Interviewer: What is the target?

Designer: It is tRNA 2-thiouridine synthesizing protein E, also annotated as the gamma subunit of dissimilatory sulfite reductase, from an alphaproteobacterium. The site is mostly helical, with exposed nonpolar patches among charged side chains.

Interviewer: The target sequence is: MTFVLDGKTFETNEEGYLTDPSDWSIKIAEFMAYEDNCCLTENHWVVIHLIRDYYREHQVAQGIRLLVNQIGKNLGKDKANSRYLYRLFPEGPAKQACKYAGLPKPTGCI

The starting nanobody, numbered sequentially along its chain, is: DVQLQESGGGLVQAGGSLRLSCAASGSISSLSLIGWWRQAPGKEREFVARIMGDGTIRLADSVKGRFTISIDSAENTLALQMNRLKPEDTAVYYCFAVRSLAYWGQGTQVTVSS

Predicted starting complex, target first:
């Protein structure tokens, strides 16, 4: 599948994930979230940047268990839970976060 | 590891100004995100302002028009200029950055008296 942003064409799979993570930009993240009726707040951007940086270093798209652990280490244990993440990403924290971060769909469930 | 050290907090009268500074141990230009959050007693930490790696700036609605965020590349510091301060701006202000991990400064107290 494809979409156009600022006159440039980008390719996604059938689920809307970027086929080339190097195409990602802040504008692409905003576009993808807008199409899902998700307004990216600053709490979303913190998660997006954490998982993008983690993927850059480890080549792993994080499932929910790893994401919860990373949030606890970085933002505090009161946010290290699935309820916080579902508040941000109601359709599935790992899959939505990875989608808007331009990363592959996580291999774990959810 | 990124180390962040805030300075510039203090006591100020309502309507006054303060300038907060955040010194970073590594290059600020290499960060995915750098900014300010604040926490008033008994409240959750809340967003104030940030700059992303591409230079895009956002401020919370409650501080738009009163606060300005900037980077001094020569000094490798992040600044928050706070004008027309209100008692509700009273909080501990934290410098915050993302590069592979999230890093917090130790915080600087800002107290705005009525």
């Amino acid at each position: 599948m494809t979409f156009v942003l600022d006159g440039k064409t980008f390719e996604t799979n059938e689920e809307g994930y970027l086929t080339d993570p190097s195409d990602w930009s802040i504008k692409i993240a905003e576009f993808m979230a807008y199409e899902d009726n998700c307004c990216l707040t600053e709490n979303h951007w913190v998660v997006i940047h954490l998982i993008r940086d983690y993927y850059r270093e480890h080549q792993v798209a994080q499932g929910i268990r790893l994401l919860v652990n990373q949030i606890g280490k970085n933002l505090g244990k009161d946010k290290a839970n699935s309820r916080y993440l579902y508040r941000l990403f109601p359709e599935g924290p790992a899959k939505q976060a990875c989608k808007y971060a331009g990363l592959p769909k996580p291999t774990g469930c959810i | 590891d990124v180390q962040l050290q805030e300075s510039g907090g203090g006591l100020v009268q309502a309507g006054g100004s303060l300038r907060l500074s955040c010194a970073a141990s590594g290059s600020i230009s290499s960060l995915s995100l750098i900014g300010w959050w604040r926490q008033a007693p008994g409240k959750e930490r809340e967003f104030v302002a940030r700059i992303m790696g591409d230079g895009t700036i956002r401020l919370a609605d409650s501080v738009k028009g009163r606060f300005t965020i900037s980077i001094d590349s020569a000094e490798n510091t992040l600044a928050l200029q706070m004008n027309r301060l209100k008692p509700e701006d009273t909080a501990v202000y934290y410098c915050f950055a993302v590069r592979s991990l999230a890093y917090w400064g130790q915080g600087t107290q800002v107290t705005v008296s009525s």

How do they meet?

Designer: The binder's CDR2 covers target Ile26, Trp45 and Glu42, CDR1 meets His49 and Asp53, and CDR3 reaches Val46, Leu50, Glu57, Asn74 and Leu75. The structures are predictions, and every binding verdict is computed from them, not measured.

Interviewer: Suppose the binder takes methionine 52 to isoleucine and aspartate 54 to phenylalanine. What happens?

Designer: Predicted binding falls sharply. Met52 lay against target Ile26, Trp45 and His49, and Asp54 against Ile26. The variant has no reliable pose, so I can't blame either substitution individually.

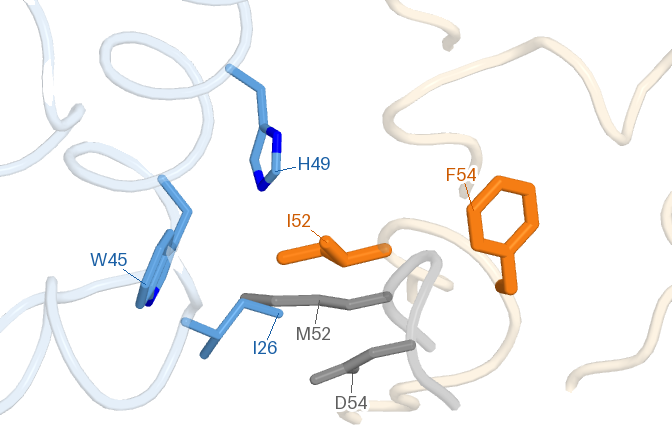
Methionine 52 to isoleucine and aspartate 54 to phenylalanine near Ile26, Trp45 and His49, with old side chains gray, new ones orange and target residues blue. These views use one predicted model apiece and draw its polar contacts as dashes; the text follows the consensus of the predictions, so the two can differ.

Interviewer: Is arginine 50 to lysine, with arginine 99 to phenylalanine, an improvement?

Designer: No, it's a large predicted step backward. Arg50 formed a salt bridge with target Glu42, while Arg99 only grazed Asp53. Lysine keeps the charge, but without a credible pose the cause stays open.

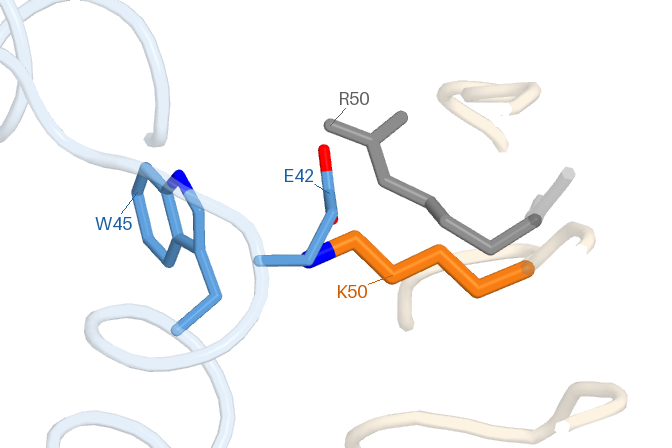
Arginine 50 to lysine, beside target Glu42 and Trp45.

Interviewer: Characterise methionine 52 to phenylalanine alone.

Designer: Favourable: modelled binding improves, and this becomes the working design. Phe52 touches the same target Ile26, Trp45 and His49, and a flat ring probably fits them better than a flexible chain. Binder Trp37 also gains contact with Glu42, though Leu33 leaves His49 and Ala102 loses a hydrogen bond to Asn74.

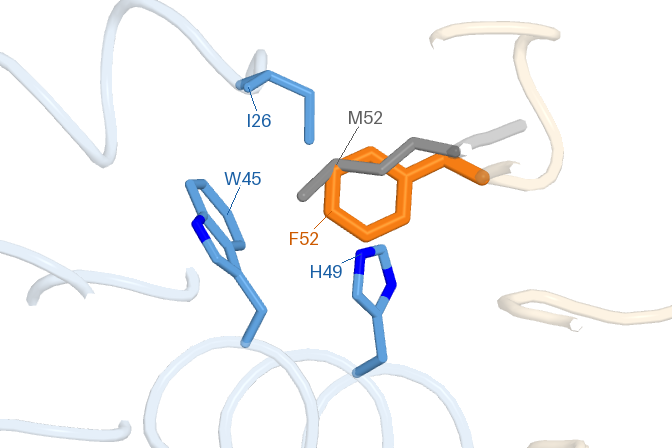
Methionine 52 to phenylalanine, among target Ile26, Trp45 and His49.

Interviewer: How would you classify phenylalanine 52 to tyrosine with leucine 101 to threonine?

Designer: Strongly detrimental in the prediction, with no dependable pose. Tyrosine adds a hydroxyl to the ring by target Trp45, and threonine replaces a leucine that only brushed Leu50 and Gln70. Either could be responsible.

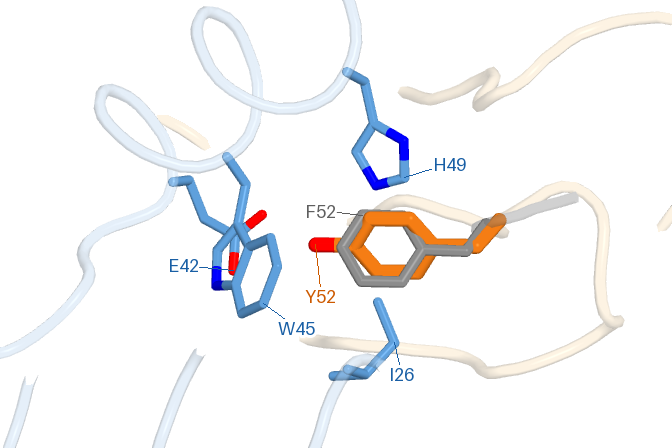
Phenylalanine 52 to tyrosine, laid onto the earlier design's pose near target Ile26, Glu42, Trp45 and His49.

Interviewer: What happens with serine 32 to asparagine, phenylalanine 52 to leucine and leucine 101 to tryptophan?

Designer: Expected binding drops steeply. Ser32 touched target His49 and hydrogen-bonded to Asp53. That small residue grows, position 52 loses its ring and position 101 gains bulk, but no trustworthy pose emerges to show which matters.

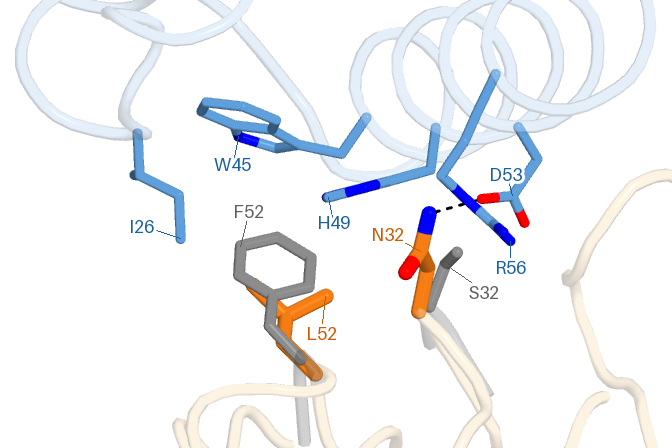
Serine 32 to asparagine and phenylalanine 52 to leucine, with target Ile26, Trp45, His49, Asp53 and Arg56.

Interviewer: Does arginine 50 to threonine, with leucine 101 to lysine, beat the working design?

Designer: Yes, it's a predicted improvement, and both are carried forward. Thr50 trades the salt bridge with target Glu42 for a hydrogen bond, while Lys101 stays peripheral. Binder Arg58, which also pairs with Glu42, now rests on Trp45, and Leu33 regains His49. The shorter side chain may give Arg58 room.

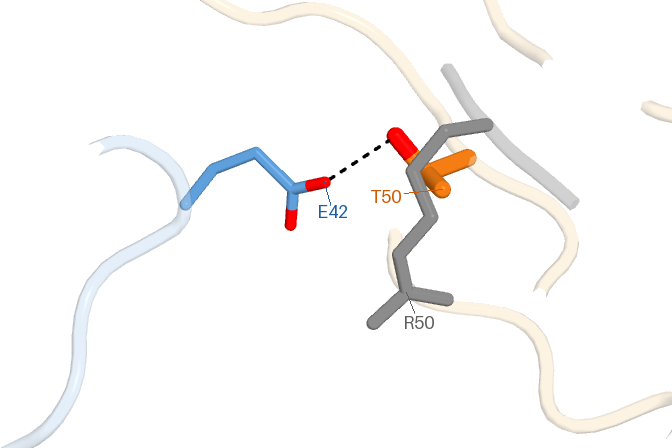
Arginine 50 to threonine, beside target Glu42.

Interviewer: What is the effect of leucine 33 to isoleucine, valine 98 to threonine and lysine 101 to methionine?

Designer: Unfavourable: computed binding suffers badly. Ile33 adds target Val46 to its His49 contact, and Met101 remains marginal. Thr98 keeps Leu50 but loses His49. A hydroxyl may suit that spot poorly, though this variant doesn't isolate it.

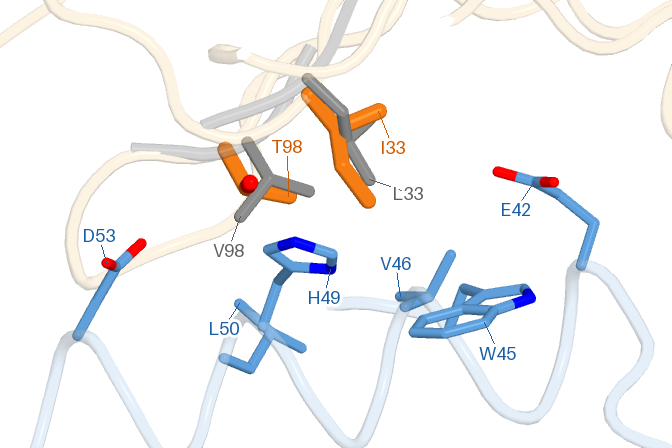
Leucine 33 to isoleucine and valine 98 to threonine, near target Val46, His49 and Leu50.

Interviewer: Classify leucine 33 to tyrosine, phenylalanine 52 to leucine and lysine 101 to tyrosine.

Designer: Detrimental, as modelled. Tyr33 gains a hydrogen bond to target Glu42 and Tyr101 meets Asn74, but Leu52 retains only Ile26. Binder Thr50 also loses Glu42, and Ser32 loses His49. The new contacts apparently don't repay those losses.

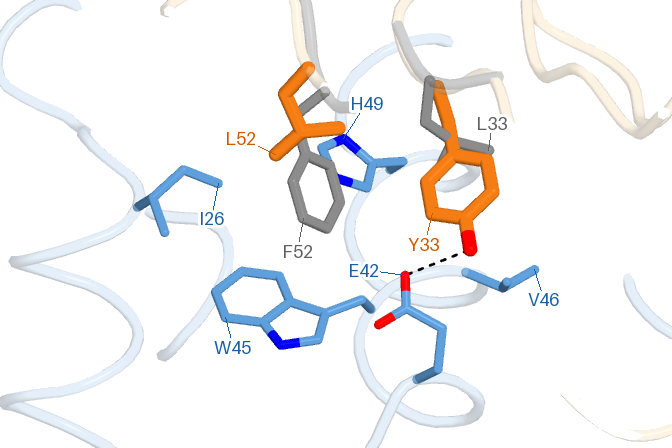
Leucine 33 to tyrosine and phenylalanine 52 to leucine, near target Ile26, Glu42, Trp45 and His49.

Interviewer: And if we introduce phenylalanine 52 to histidine?

Designer: Predicted binding stays about level, so Phe52 remains. Histidine still lies against target Ile26 and Trp45, and it hydrogen-bonds to Glu42 and His49. Those bonds plausibly compensate for a smaller, more polar ring.

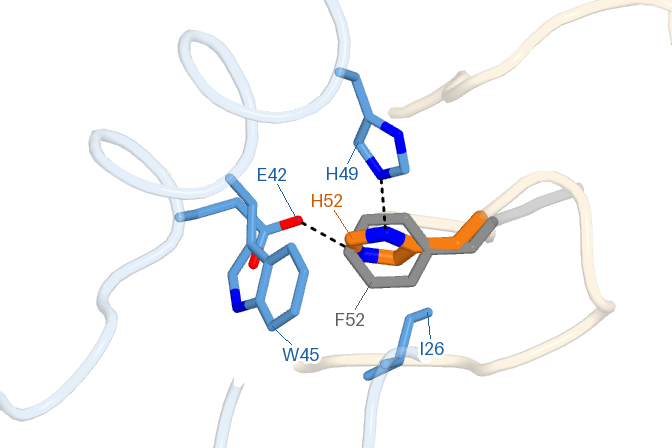
Phenylalanine 52 to histidine, among target Ile26, Glu42, Trp45 and His49.

Interviewer: Is serine 32 to threonine, with alanine 102 to glycine, an improvement?

Designer: No, it's predicted to be far worse and has no convincing pose. Threonine adds a methyl beside target His49 and Asp53, and glycine removes one that touched Asn74. Crowding or a looser CDR3 could explain it.

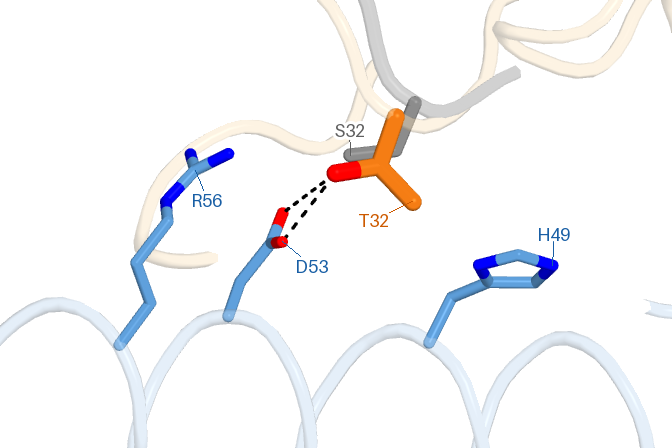
Serine 32 to threonine, near target His49, Asp53 and Arg56.

Interviewer: Characterise phenylalanine 96 to tyrosine.

Designer: Very unfavourable for modelled binding. Phe96 sat against target Val46 and Leu75, whereas Tyr96 just skims Val46. The only addition is a hydroxyl, which this nonpolar patch seems unable to accommodate.

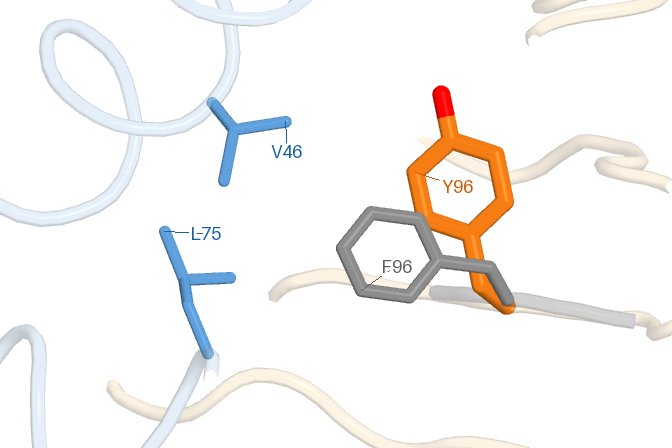
Phenylalanine 96 to tyrosine, beside target Val46 and Leu75.

Interviewer: Is phenylalanine 52 to glycine enhancing, neutral or detrimental?

Designer: Detrimental, by prediction. Without a side chain, position 52 lets go of target Ile26, Trp45 and His49. Binder Leu33 picks up Val46 and Trp104 bonds to the Asn74 backbone, which may cushion the loss.

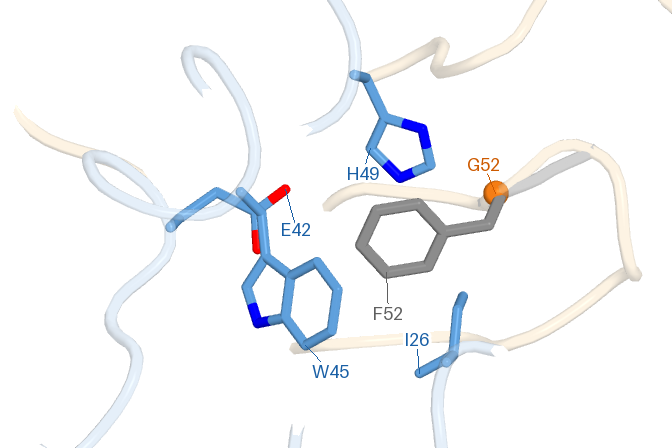
Phenylalanine 52 to glycine, near target Ile26, Glu42, Trp45 and His49.

Interviewer: What happens with arginine 58 to proline, phenylalanine 96 to tryptophan and serine 100 to histidine?

Designer: Expected binding decreases greatly, and the pose becomes uncertain. Proline cannot make Arg58's salt bridge with target Glu42, tryptophan needs more room by Val46 and Leu75, and histidine replaces a serine that bonded to Asp53 and Glu57. Their effects can't be separated.

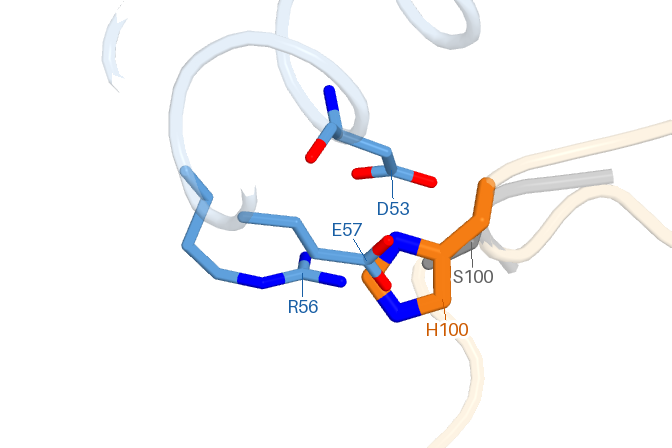
Serine 100 to histidine, laid onto the earlier design's pose near target Asp53, Arg56 and Glu57.

Interviewer: Does serine 32 to lysine, with serine 100 to asparagine, improve on the working design?

Designer: No, it's a big computed setback. Lys32 loses the hydrogen bond to target Asp53 and brings positive charge near Arg56, which probably repels it. Asn100 hardly reaches Asp53, and binder Val98 comes away from His49 and Leu50.

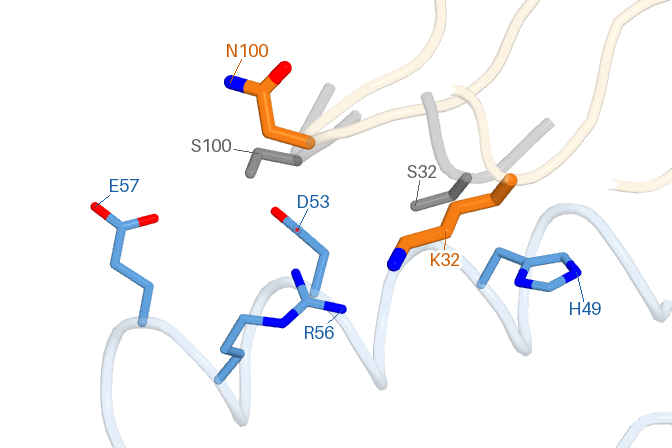
Serine 32 to lysine and serine 100 to asparagine, near target His49, Asp53, Arg56 and Glu57.

Interviewer: What is the effect of leucine 31 to phenylalanine, arginine 99 to histidine and serine 100 to asparagine?

Designer: Favourable: predicted binding improves, and all three join the working design. His99 removes a positive charge near target Arg56. Asn100 keeps the backbone bond to Asp53 and swaps Glu57 for a hydrogen bond to Arg56, so asparagine can fit here. Position 31 makes no lasting contact before or after. Relief of repulsion is plausible, but the credit belongs to the set.

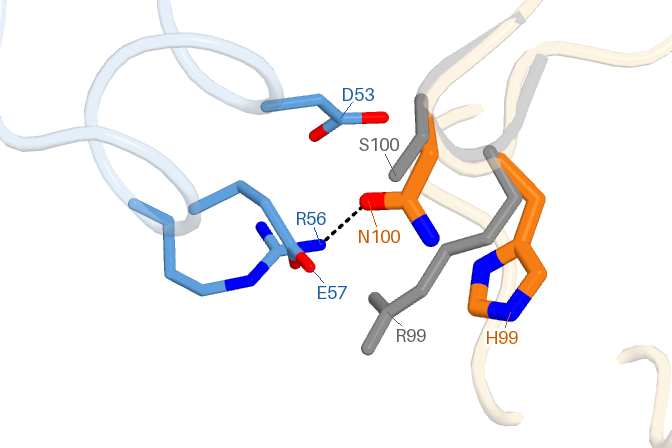
Arginine 99 to histidine and serine 100 to asparagine, near target Asp53, Arg56 and Glu57.

Interviewer: How do you classify threonine 50 back to arginine?

Designer: Detrimental in the model. The salt bridge with target Glu42 returns, but binder Arg58 loses Trp45. This isolates the preference for threonine over arginine, and suggests that two arginines crowd each other here.

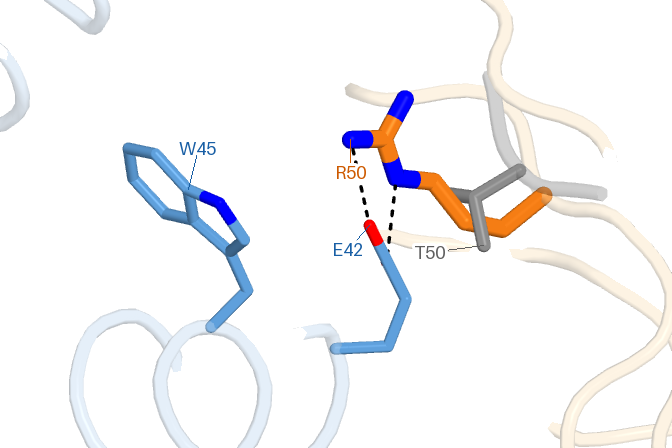
Threonine 50 to arginine, beside target Glu42 and Trp45.

Interviewer: Suppose we introduce phenylalanine 52 to lysine?

Designer: Predicted binding falls a long way. Lys52 keeps target Ile26 and Trp45 and forms a salt bridge with Glu42, but loses His49, while binder Arg58 slips off Trp45. It does more harm than glycine did, perhaps because partly burying a charge is costly.

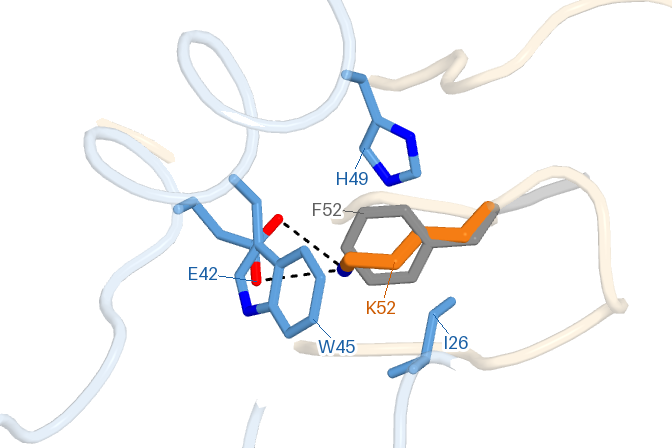
Phenylalanine 52 to lysine, among target Ile26, Glu42, Trp45 and His49.

Interviewer: Which design comes out best overall?

Designer: The one carrying Phe31, Thr50, Phe52, His99, Asn100 and Lys101. Its predicted binding is far better than the starting design's, with a confidently modelled interface.

Its sequence is: DVQLQESGGGLVQAGGSLRLSCAASGSISSFSLIGWWRQAPGKEREFVATIFGDGTIRLADSVKGRFTISIDSAENTLALQMNRLKPEDTAVYYCFAVHNKAYWGQGTQVTVSS

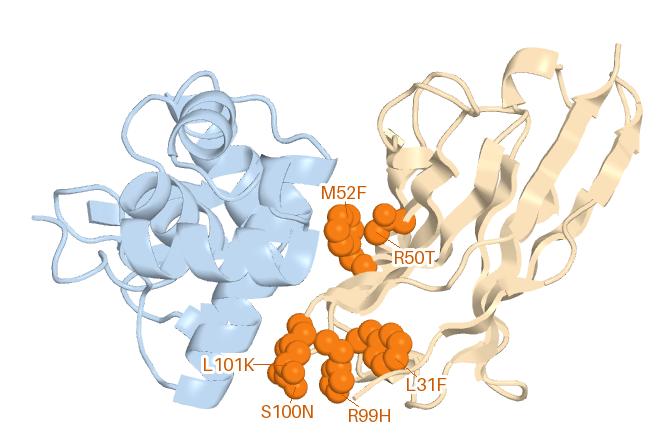
The whole final complex, with the target pale blue, the binder pale orange and side chains that differ from the start as orange spheres.

Interviewer: So what does this target want from a binder?

Designer: The predictions favour a ring at binder position 52, phenylalanine or histidine, against target Ile26, Trp45 and His49, and Phe96 against Val46 and Leu75. At target Glu42, they favour a short, polar Thr50 alongside one salt bridge from Arg58.

The best design also keeps small Ser32 by target Asp53, nonpolar Leu33 and Val98 on His49, and Ala102 on Asn74, and it offers Asn100 to Asp53 and Arg56. Those positions only changed in combinations, so the evidence is weaker.

The predictions argue against a hydroxyl on the ring at 96, glycine or lysine at 52, and probably positive charge near target Arg56. Extra salt bridges to Glu42 don't appear to pay when they cost packing on Trp45 or His49.